Sequence changes in a nanobody modelled against ComGD

The target was competence protein ComGD from Lentilactobacillus farraginis: MLFLMAYLFLEGITFDWHAQTVAQTQLNILKNQPNKLKRICDKQTYNQIRKARQIKLSFTTDNQGGSGIAYYPAKINHSKYYGITLKINSEIPTKFTLVRIRYFGKH

The starting nanobody, numbered sequentially like the target, was: EVQLVESGGGLVQAGGSLRLFCAASGFTLGSGAVAWLRQAPGKRREWVALIIPNGLADYADSVKDRFTISRDNAKNTVSLQMNSLKPEDTAIYFCARRIMPGFRLWGQGTQVTVSS

Predicted starting complex, target first:
């Protein structure tokens, strides 16, 4: 019982940490590729990313998505809430592609 | 001891409305993000809607502008108002909430059937 719970706890943290790392890395690349960035962002999010000197992405929850999709509400530069969508390309090994960032509000 | 229970499903004609409820016991629901997901026969479970603790909500494109998620902290529930229902919305609907890292709590689901 305790070993299984510890394993699931660590696996959960590792999955979300890996997803955040990939999203951050891909976003750093996309920041300098405006045509590709436009395809995954709403207009407000695109403008925020392009004008910022650097980008810090902070997931605020665990994965909220369904099968094949990881979804995270997140803050960008400690401000406002965005929905981050990752396609899960493979589960073993876990591979992600950042496919959408959408503004969904302040507070 | 802790659980989520979905209710409010049923049979409805296309164009109709239903309101689903997600009730939590053993913990405070509104202190974490709560999601609705659905699974149609033979399909993968897909994300439908999310509400975060500050009350902001987001929706899958397929249900945006038709579905509304809301939270009632006094009753320790989250609800999903589903309007303009389509046969494609036919599925078992689940609410889900992380109670600790690596542990996402699910309800048993509630069936929604939309007839044409």
């Amino acid at each position: 019982m305790l070993f299984l719970m510890a394993y699931l706890f660590l696996e959960g943290i590792t999955f979300d940490w890996h997803a955040q790392t990939v999203a951050q890395t891909q976003l750093n690349i996309l920041k300098n590729q405006p045509n590709k960035l436009k395809r995954i962002c709403d207009k407000q999010t695109y403008n925020q990313i392009r004008k910022a000197r650097q980008i810090k992405l902070s997931f605020t929850t665990d994965n909220q998505g369904g099968s094949g999709i990881a979804y995270y509400p997140a803050k960008i530069n400690h401000s406002k809430y965005y929905g981050i969508t990752l396609k899960i390309n493979s589960e073993i090994p876990t591979k992600f592609t950042l496919v959408r960032i959408r503004y969904f509000g302040k507070h | 001891e802790v659980q989520l229970v979905e209710s409010g499903g049923g049979l409805v004609q296309a164009g109709g409305s239903l309101r689903l409820f997600c009730a939590a016991s053993g913990f405070t629901l509104g202190s974490g993000a709560v999601a609705w997901l659905r699974q149609a026969p033979g399909k993968r479970r897909e994300w439908v809607a999310l509400i975060i603790p500050n009350g902001l909500a987001d929706y899958a494109d397929s249900v945006k502008d038709r579905f509304t998620i809301s939270r009632d902290n006094a009753k320790n529930t989250v609800s999903l108002q589903m309007n303009s229902l389509k046969p494609e919305d036919t599925a078992i609907y689940f609410c889900a909430r992380r109670i600790m890292p690596g542990f996402r709590l699910w309800g048993q689901g509630t069936q929604v059937t939309v007839s044409s």

All structures and mutation effects were inferred from computer predictions, not measured.

When it came to the first step, Gly102→Ser in the binder's CDR3, predicted binding got worse. Glycine had only brushed the target's Leu8, Phe9 and Gly12. Serine lay against Phe9 and hydrogen-bonded to its backbone, but the binder's Phe103 lost Met5 and Leu8 on the target. The new bond may have cost more in neighbouring packing than it returned.

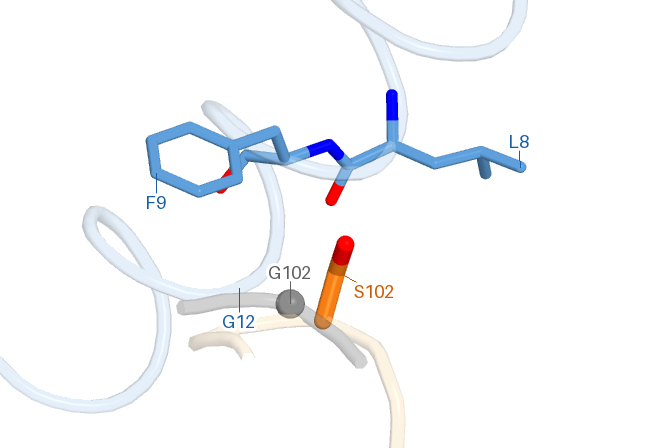
Gly102→Ser beside target Leu8, Phe9 and Gly12, with the old side chain gray, the new one orange and the target blue. Each close-up shows one of several predicted models, with close polar atoms joined by dashes; a bond that most other predictions lack is treated as absent in the text.

The binder bearing Arg98→Lys and Gly102→Arg, both in CDR3, was predicted to stick less well than its parent, the best design so far. Lys98 still touched the target's Asp62 but lost the salt bridge to it. The new arginine formed salt bridges with the target's Glu11 and Glu91, while the binder's Phe103 again lost Met5. Neither mutation could be blamed individually.

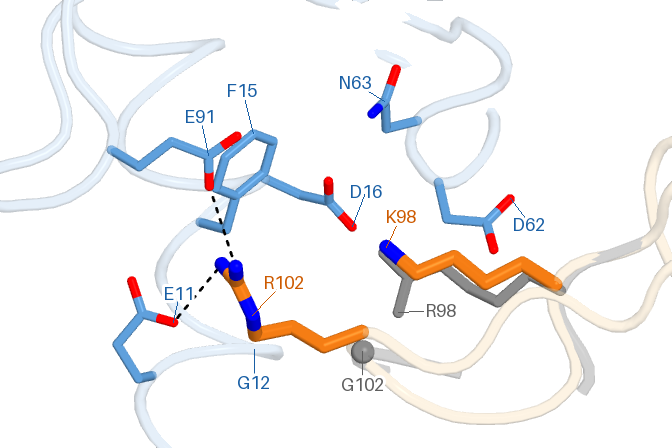
Arg98→Lys and Gly102→Arg near target Glu11, Asp62 and Glu91, with the old binder laid onto the new pose.

With Asp58→Leu and Tyr59→Arg applied to CDR2, predicted binding went down sharply. Asp58 had made a hydrogen bond to the target's Tyr71 and a salt bridge to its Arg102, which the backbone of Tyr59 also engaged. Leucine could offer neither of aspartate's bonds, and arginine may have been repelled, but the variant could not be placed reliably.

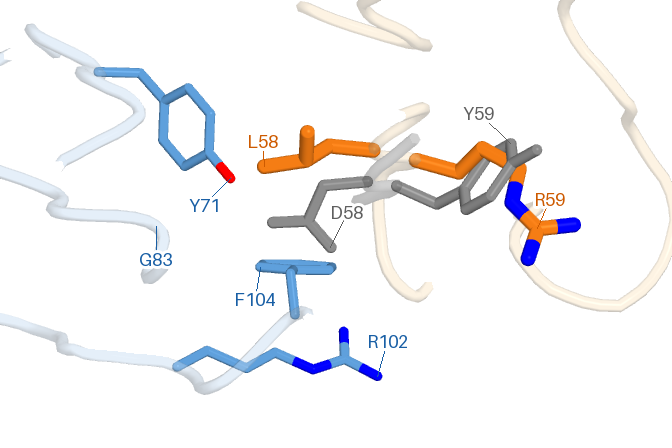
Asp58→Leu and Tyr59→Arg with target Tyr71, Arg102 and Phe104.

Of the parent and the next CDR2 variant, Leu50→Trp with Tyr59→Leu, the better predicted binder was the parent, by far. Leu50 had nestled against the target's Gln64, Tyr71 and Pro73. Tryptophan may have been too bulky there, although the docking was uncertain and position 59 had changed too.

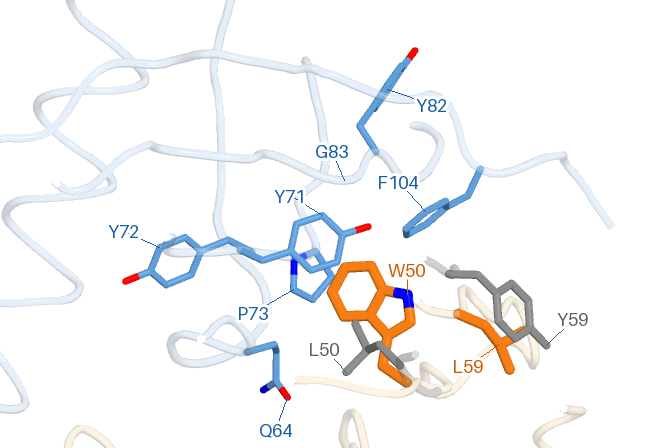
Leu50→Trp and Tyr59→Leu with target Gln64, Tyr71 and Pro73.

The complex with Ile52→Tyr and Asp58→Trp, again in CDR2, was predicted to be much less tight than the parent's. Ile52 had rested on a hydrophobic patch formed by the target's Pro73, Tyr81 and Phe104. Two large rings could have crowded this surface, and Asp58's charge was gone, but no dependable arrangement emerged.

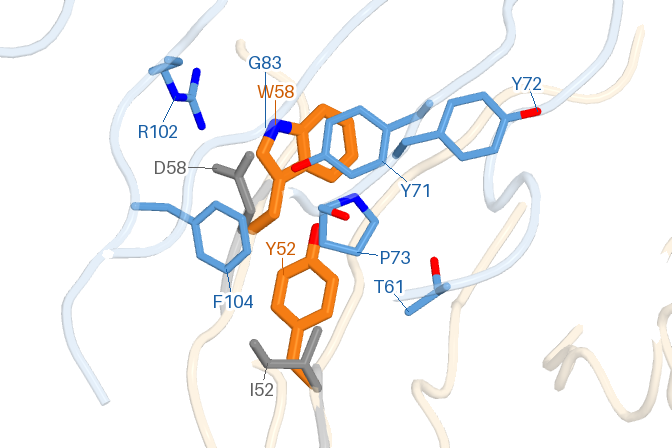
Ile52→Tyr and Asp58→Trp near target Tyr71, Pro73 and Phe104, with the variant laid onto the earlier design's pose.

Now, when it came to Asp58→Gly, predicted binding got better, and this variant became the parent. Glycine gave up the bonds to the target's Tyr71 and Arg102, keeping only glancing contact with Tyr71 and Phe104. Next door, however, the binder's Ala57 gained a backbone-to-backbone hydrogen bond with the target's Gly105. Removing the side chain perhaps let the two backbones settle together.

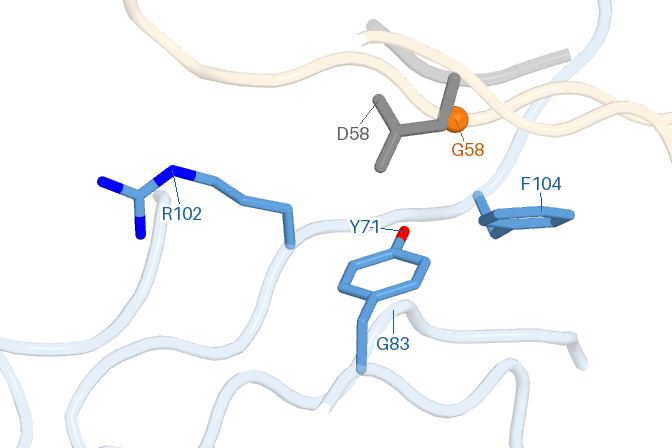
Asp58→Gly with target Tyr71, Arg102 and Phe104.

The binder bearing Met100→Phe in CDR3 was expected to stick about as well as the parent, which was kept. Neither side chain touched the target consistently, so the added ring apparently had nothing to grip.

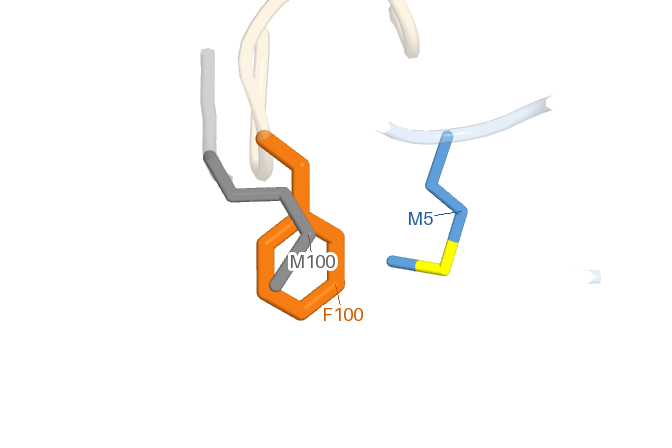
Met100→Phe with target Met5.

When Ala57→Tyr was applied to CDR2, computed binding fell steeply. Tyrosine kept the backbone bond to the target's Gly105, lay along Gly105, Lys106 and His107, and added hydrogen bonds to the backbones of the last two. These richer contacts did not explain the loss.

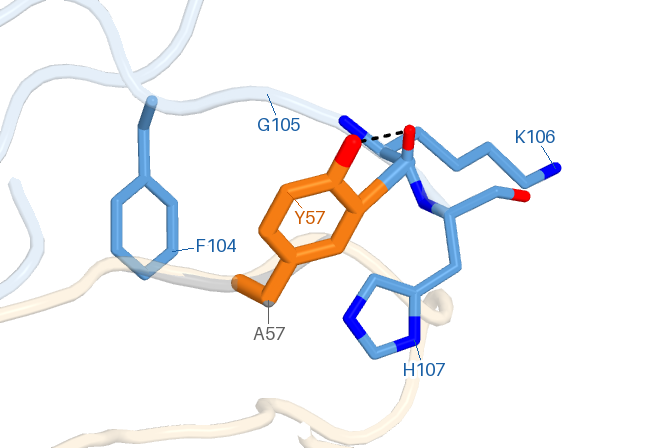
Ala57→Tyr beside target Phe104, Gly105, Lys106 and His107.

Between the parent and the Gly58→Glu variant, the prediction strongly favored the parent. Glycine had just grazed the target's Tyr71 and Phe104, and with glutamate the model found no convincing complex. Since aspartate had fitted here, the extra length seemed a likelier problem than the charge.

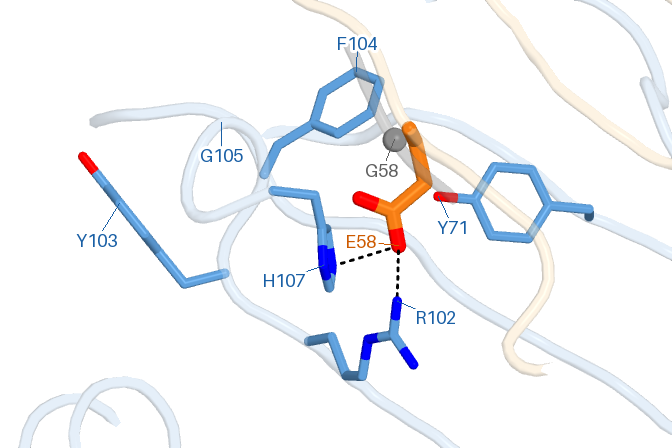
Gly58→Glu with target Tyr71, Arg102, Phe104 and Gly105.

The complex with Leu50→Pro and Ile52→Leu in CDR2 was predicted to hold more tightly than the parent's, and both mutations were carried forward. Pro50 kept the target's Gln64, Tyr71 and Phe104 but released Pro73, while Leu52 covered Pro73, Tyr81 and Phe104 as isoleucine had. The binder's Ala33 gained contact with the target's Thr61 and its Asn54 hydrogen-bonded to Tyr81, though its Arg98 lost the salt bridge to Asp62. Together, the two aliphatic residues may have seated CDR2 better on the aromatic surface.

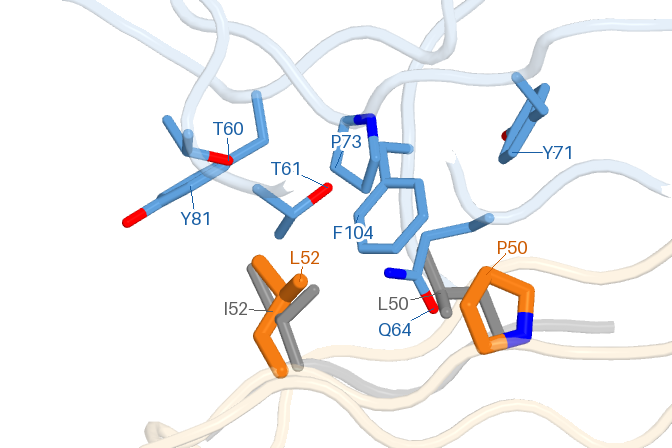
Leu50→Pro and Ile52→Leu with target Gln64, Tyr71, Pro73, Tyr81 and Phe104.

As for Gly58→Asp, which restored the starting residue, predicted binding improved, giving a new parent. Glycine had been skimming the target's Phe104. Aspartate recovered the hydrogen bond to Tyr71 and the salt bridge to Arg102, and now also bonded to the backbone of Gly105, while the binder's Ala57 lost its bond there. The preference at 58 had thus reversed, presumably because Pro50 and Leu52 had altered its surroundings.

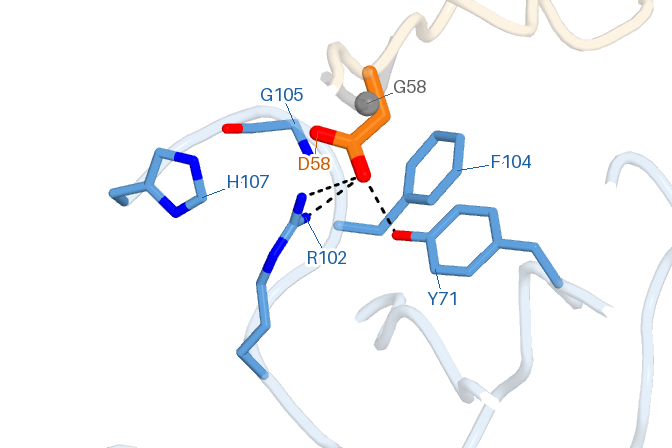
Gly58→Asp with target Tyr71, Arg102, Phe104 and Gly105.

The binder bearing Arg104→Asp in CDR3 was predicted to stick far less well than the parent. Arginine had leaned on the target's Gln64 and hydrogen-bonded to the backbones of Gln64 and Gly65. Aspartate lost all this and put a negative charge near the target's Asp62, probably causing repulsion. The binder's framework Arg45 also lost its backbone pairing with the target's Ser67.

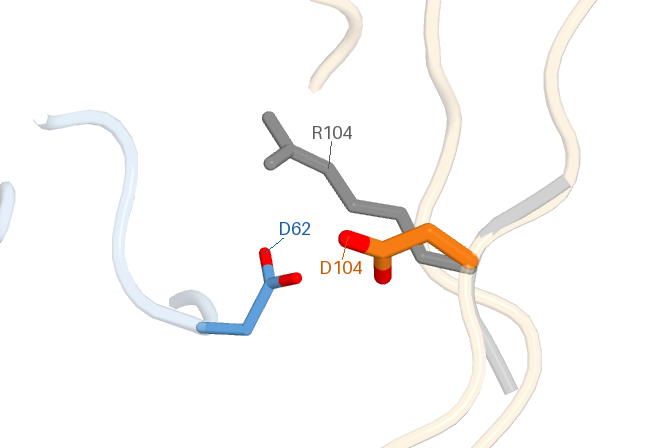
Arg104→Asp near target Asp62, with the old binder laid onto the new pose.

With Arg104→Gln applied instead, expected binding dropped heavily. Glutamine made only faint contact with the target's Asp62 and Asn63 and did not replace the backbone bonds. As it was neutral, repulsion could hardly be the whole story at this position. Arginine's reach and hydrogen-bond donors seemed to matter.

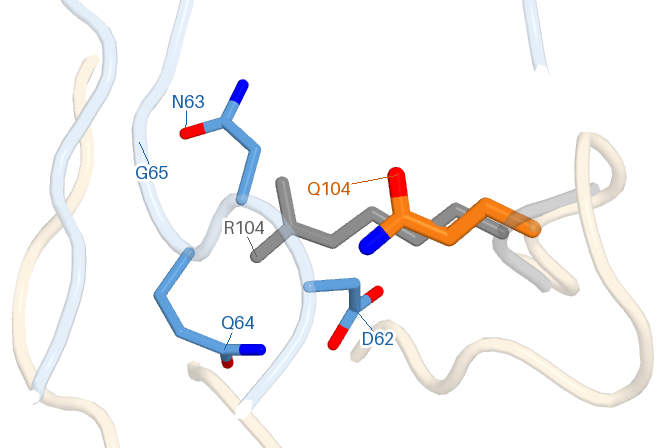
Arg104→Gln with target Asp62, Asn63, Gln64 and Gly65.

Of the parent and the CDR2 variant with Pro50→Arg and Leu56→Tyr, the parent was much the better predicted binder. Pro50 had sat against the target's Gln64, Tyr71 and Phe104, and Leu56 against Tyr81 and Phe104. Larger, more polar side chains may have suited these rings poorly, but there was no trustworthy structure to check.

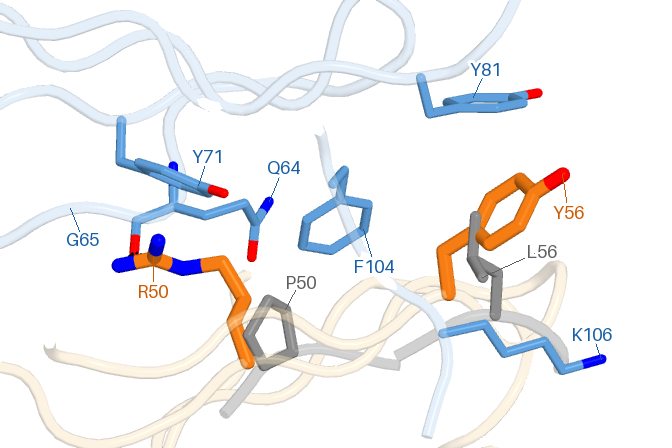
Pro50→Arg and Leu56→Tyr with target Gln64, Tyr71, Tyr81 and Phe104.

The complex with Arg98→Gly in CDR3 was modelled as about as tight as the parent's, so the parent stayed. By now Arg98 formed a salt bridge with the target's Asp16 and touched Asp62, and glycine retained only a trace of the latter contact. That salt bridge apparently contributed little overall.

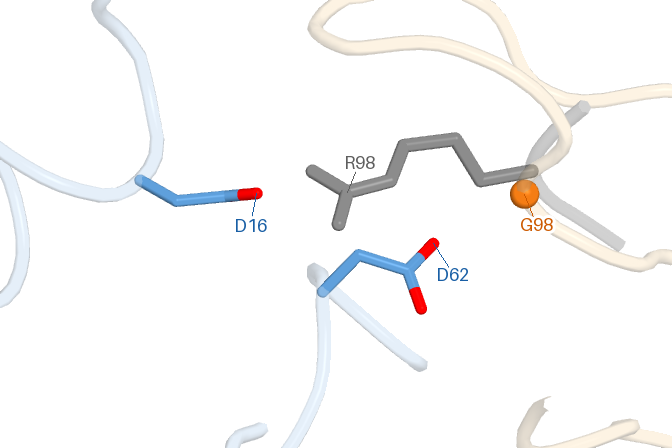
Arg98→Gly with target Asp16 and Asp62.

When it came to Ala57→Met with Asp58→Glu in CDR2, predicted binding got far worse. Alanine had lightly touched the target's Phe104 and Gly105, while aspartate had bonded to Tyr71, Arg102 and Gly105. The variant's placement was unreliable, but the result echoed the earlier losses with tyrosine at 57 and glutamate at 58.

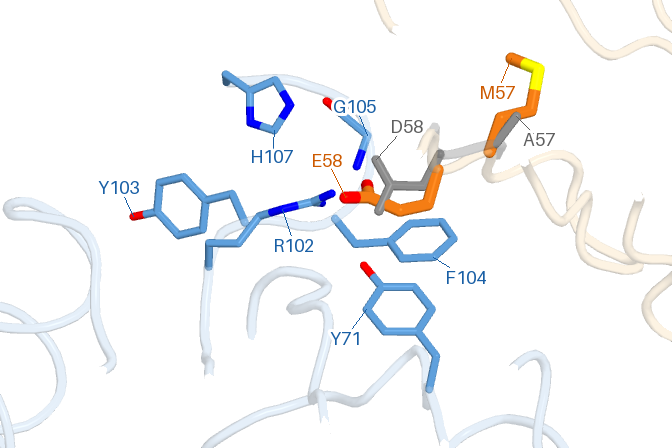
Ala57→Met and Asp58→Glu near target Tyr71, Arg102, Phe104 and Gly105, with the variant laid onto the earlier design's pose.

The binder bearing Leu56→Gln in CDR2 and Arg104→Tyr in CDR3 was expected to stick much worse than the parent. It gave up both the leucine lying on the target's Tyr81 and Phe104 and the arginine bonded to Gln64 and Gly65, and could not be docked with confidence. Losing arginine might have been enough, leaving glutamine's effect unknown.

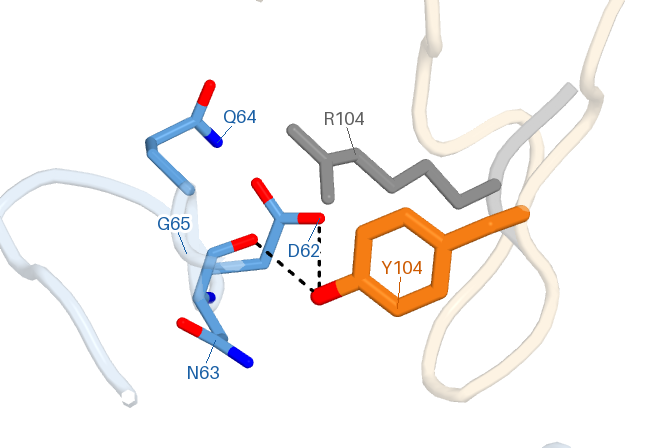
Arg104→Tyr with target Asp62, Asn63, Gln64 and Gly65.

Once Leu52→Tyr was applied to CDR2, predicted binding went a long way down. Tyrosine kept the target's Pro73 and Phe104 but lost Tyr81. Despite new contacts with the target's His107, the binder's Pro50 left Phe104, Asn54 lost its bond to Tyr81, and Asp58 lost its bond to Gly105. The ring seemed to displace its neighbours where leucine and isoleucine had fitted.

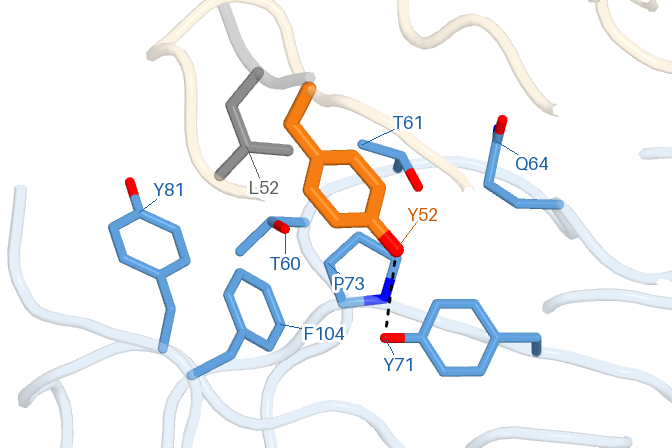
Leu52→Tyr with target Pro73, Tyr81 and Phe104.

Between the parent and the Pro50→Trp variant in CDR2, the parent was by far the stronger predicted binder. Proline had fitted against the target's Gln64, Tyr71 and Phe104, whereas tryptophan yielded no credible complex. Made alone, this mutation supported the idea that position 50 had little room.

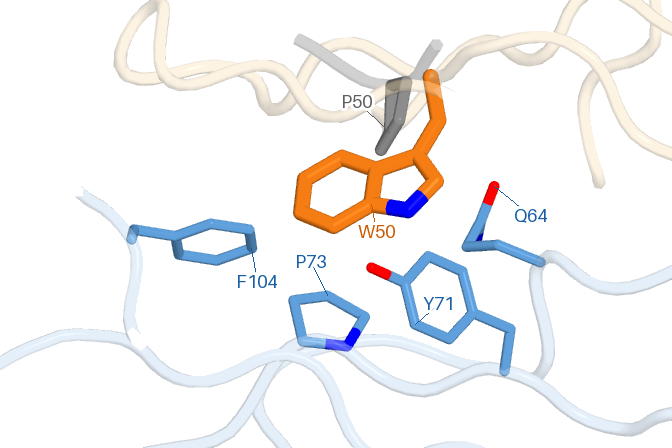
Pro50→Trp with target Gln64, Tyr71, Pro73 and Phe104.

The best design overall was the one obtained by restoring Asp58. It differed from the start only by Leu50→Pro and Ile52→Leu, yet was predicted to bind far better, with a confidently modelled interface.

Its sequence was: EVQLVESGGGLVQAGGSLRLFCAASGFTLGSGAVAWLRQAPGKRREWVAPILPNGLADYADSVKDRFTISRDNAKNTVSLQMNSLKPEDTAIYFCARRIMPGFRLWGQGTQVTVSS

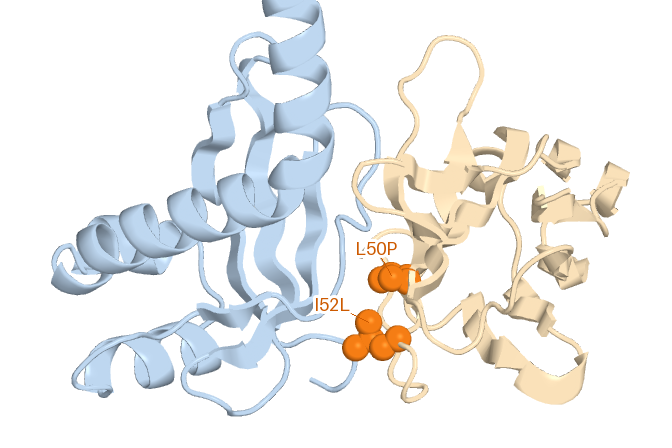
The final complex, with the target pale blue, the binder pale orange and the side chains that differ from the start as orange spheres.

Taken together, the predictions favored compact hydrophobic side chains against the target's Tyr71, Pro73, Tyr81 and Phe104: Pro50 and Leu52 as a pair, alongside Leu56, which was never changed alone. With that pair, they favored a short acid at binder position 58, bonding to the target's Tyr71, Arg102 and Gly105. They also favored arginine at binder position 104, reaching the backbone of the target's Gln64 and Gly65. Framework contacts from Arg45, Trp47 and Asp61 persisted but went untested, while positions 98 and 100 each tolerated a substitution.

The predictions argued against large rings at binder positions 50, 52 and 57, anything longer than aspartate at 58, and replacing Arg104 or, less firmly, Gly102. Above all, they favored preserving the close fit of CDR2 over adding contacts with bigger side chains.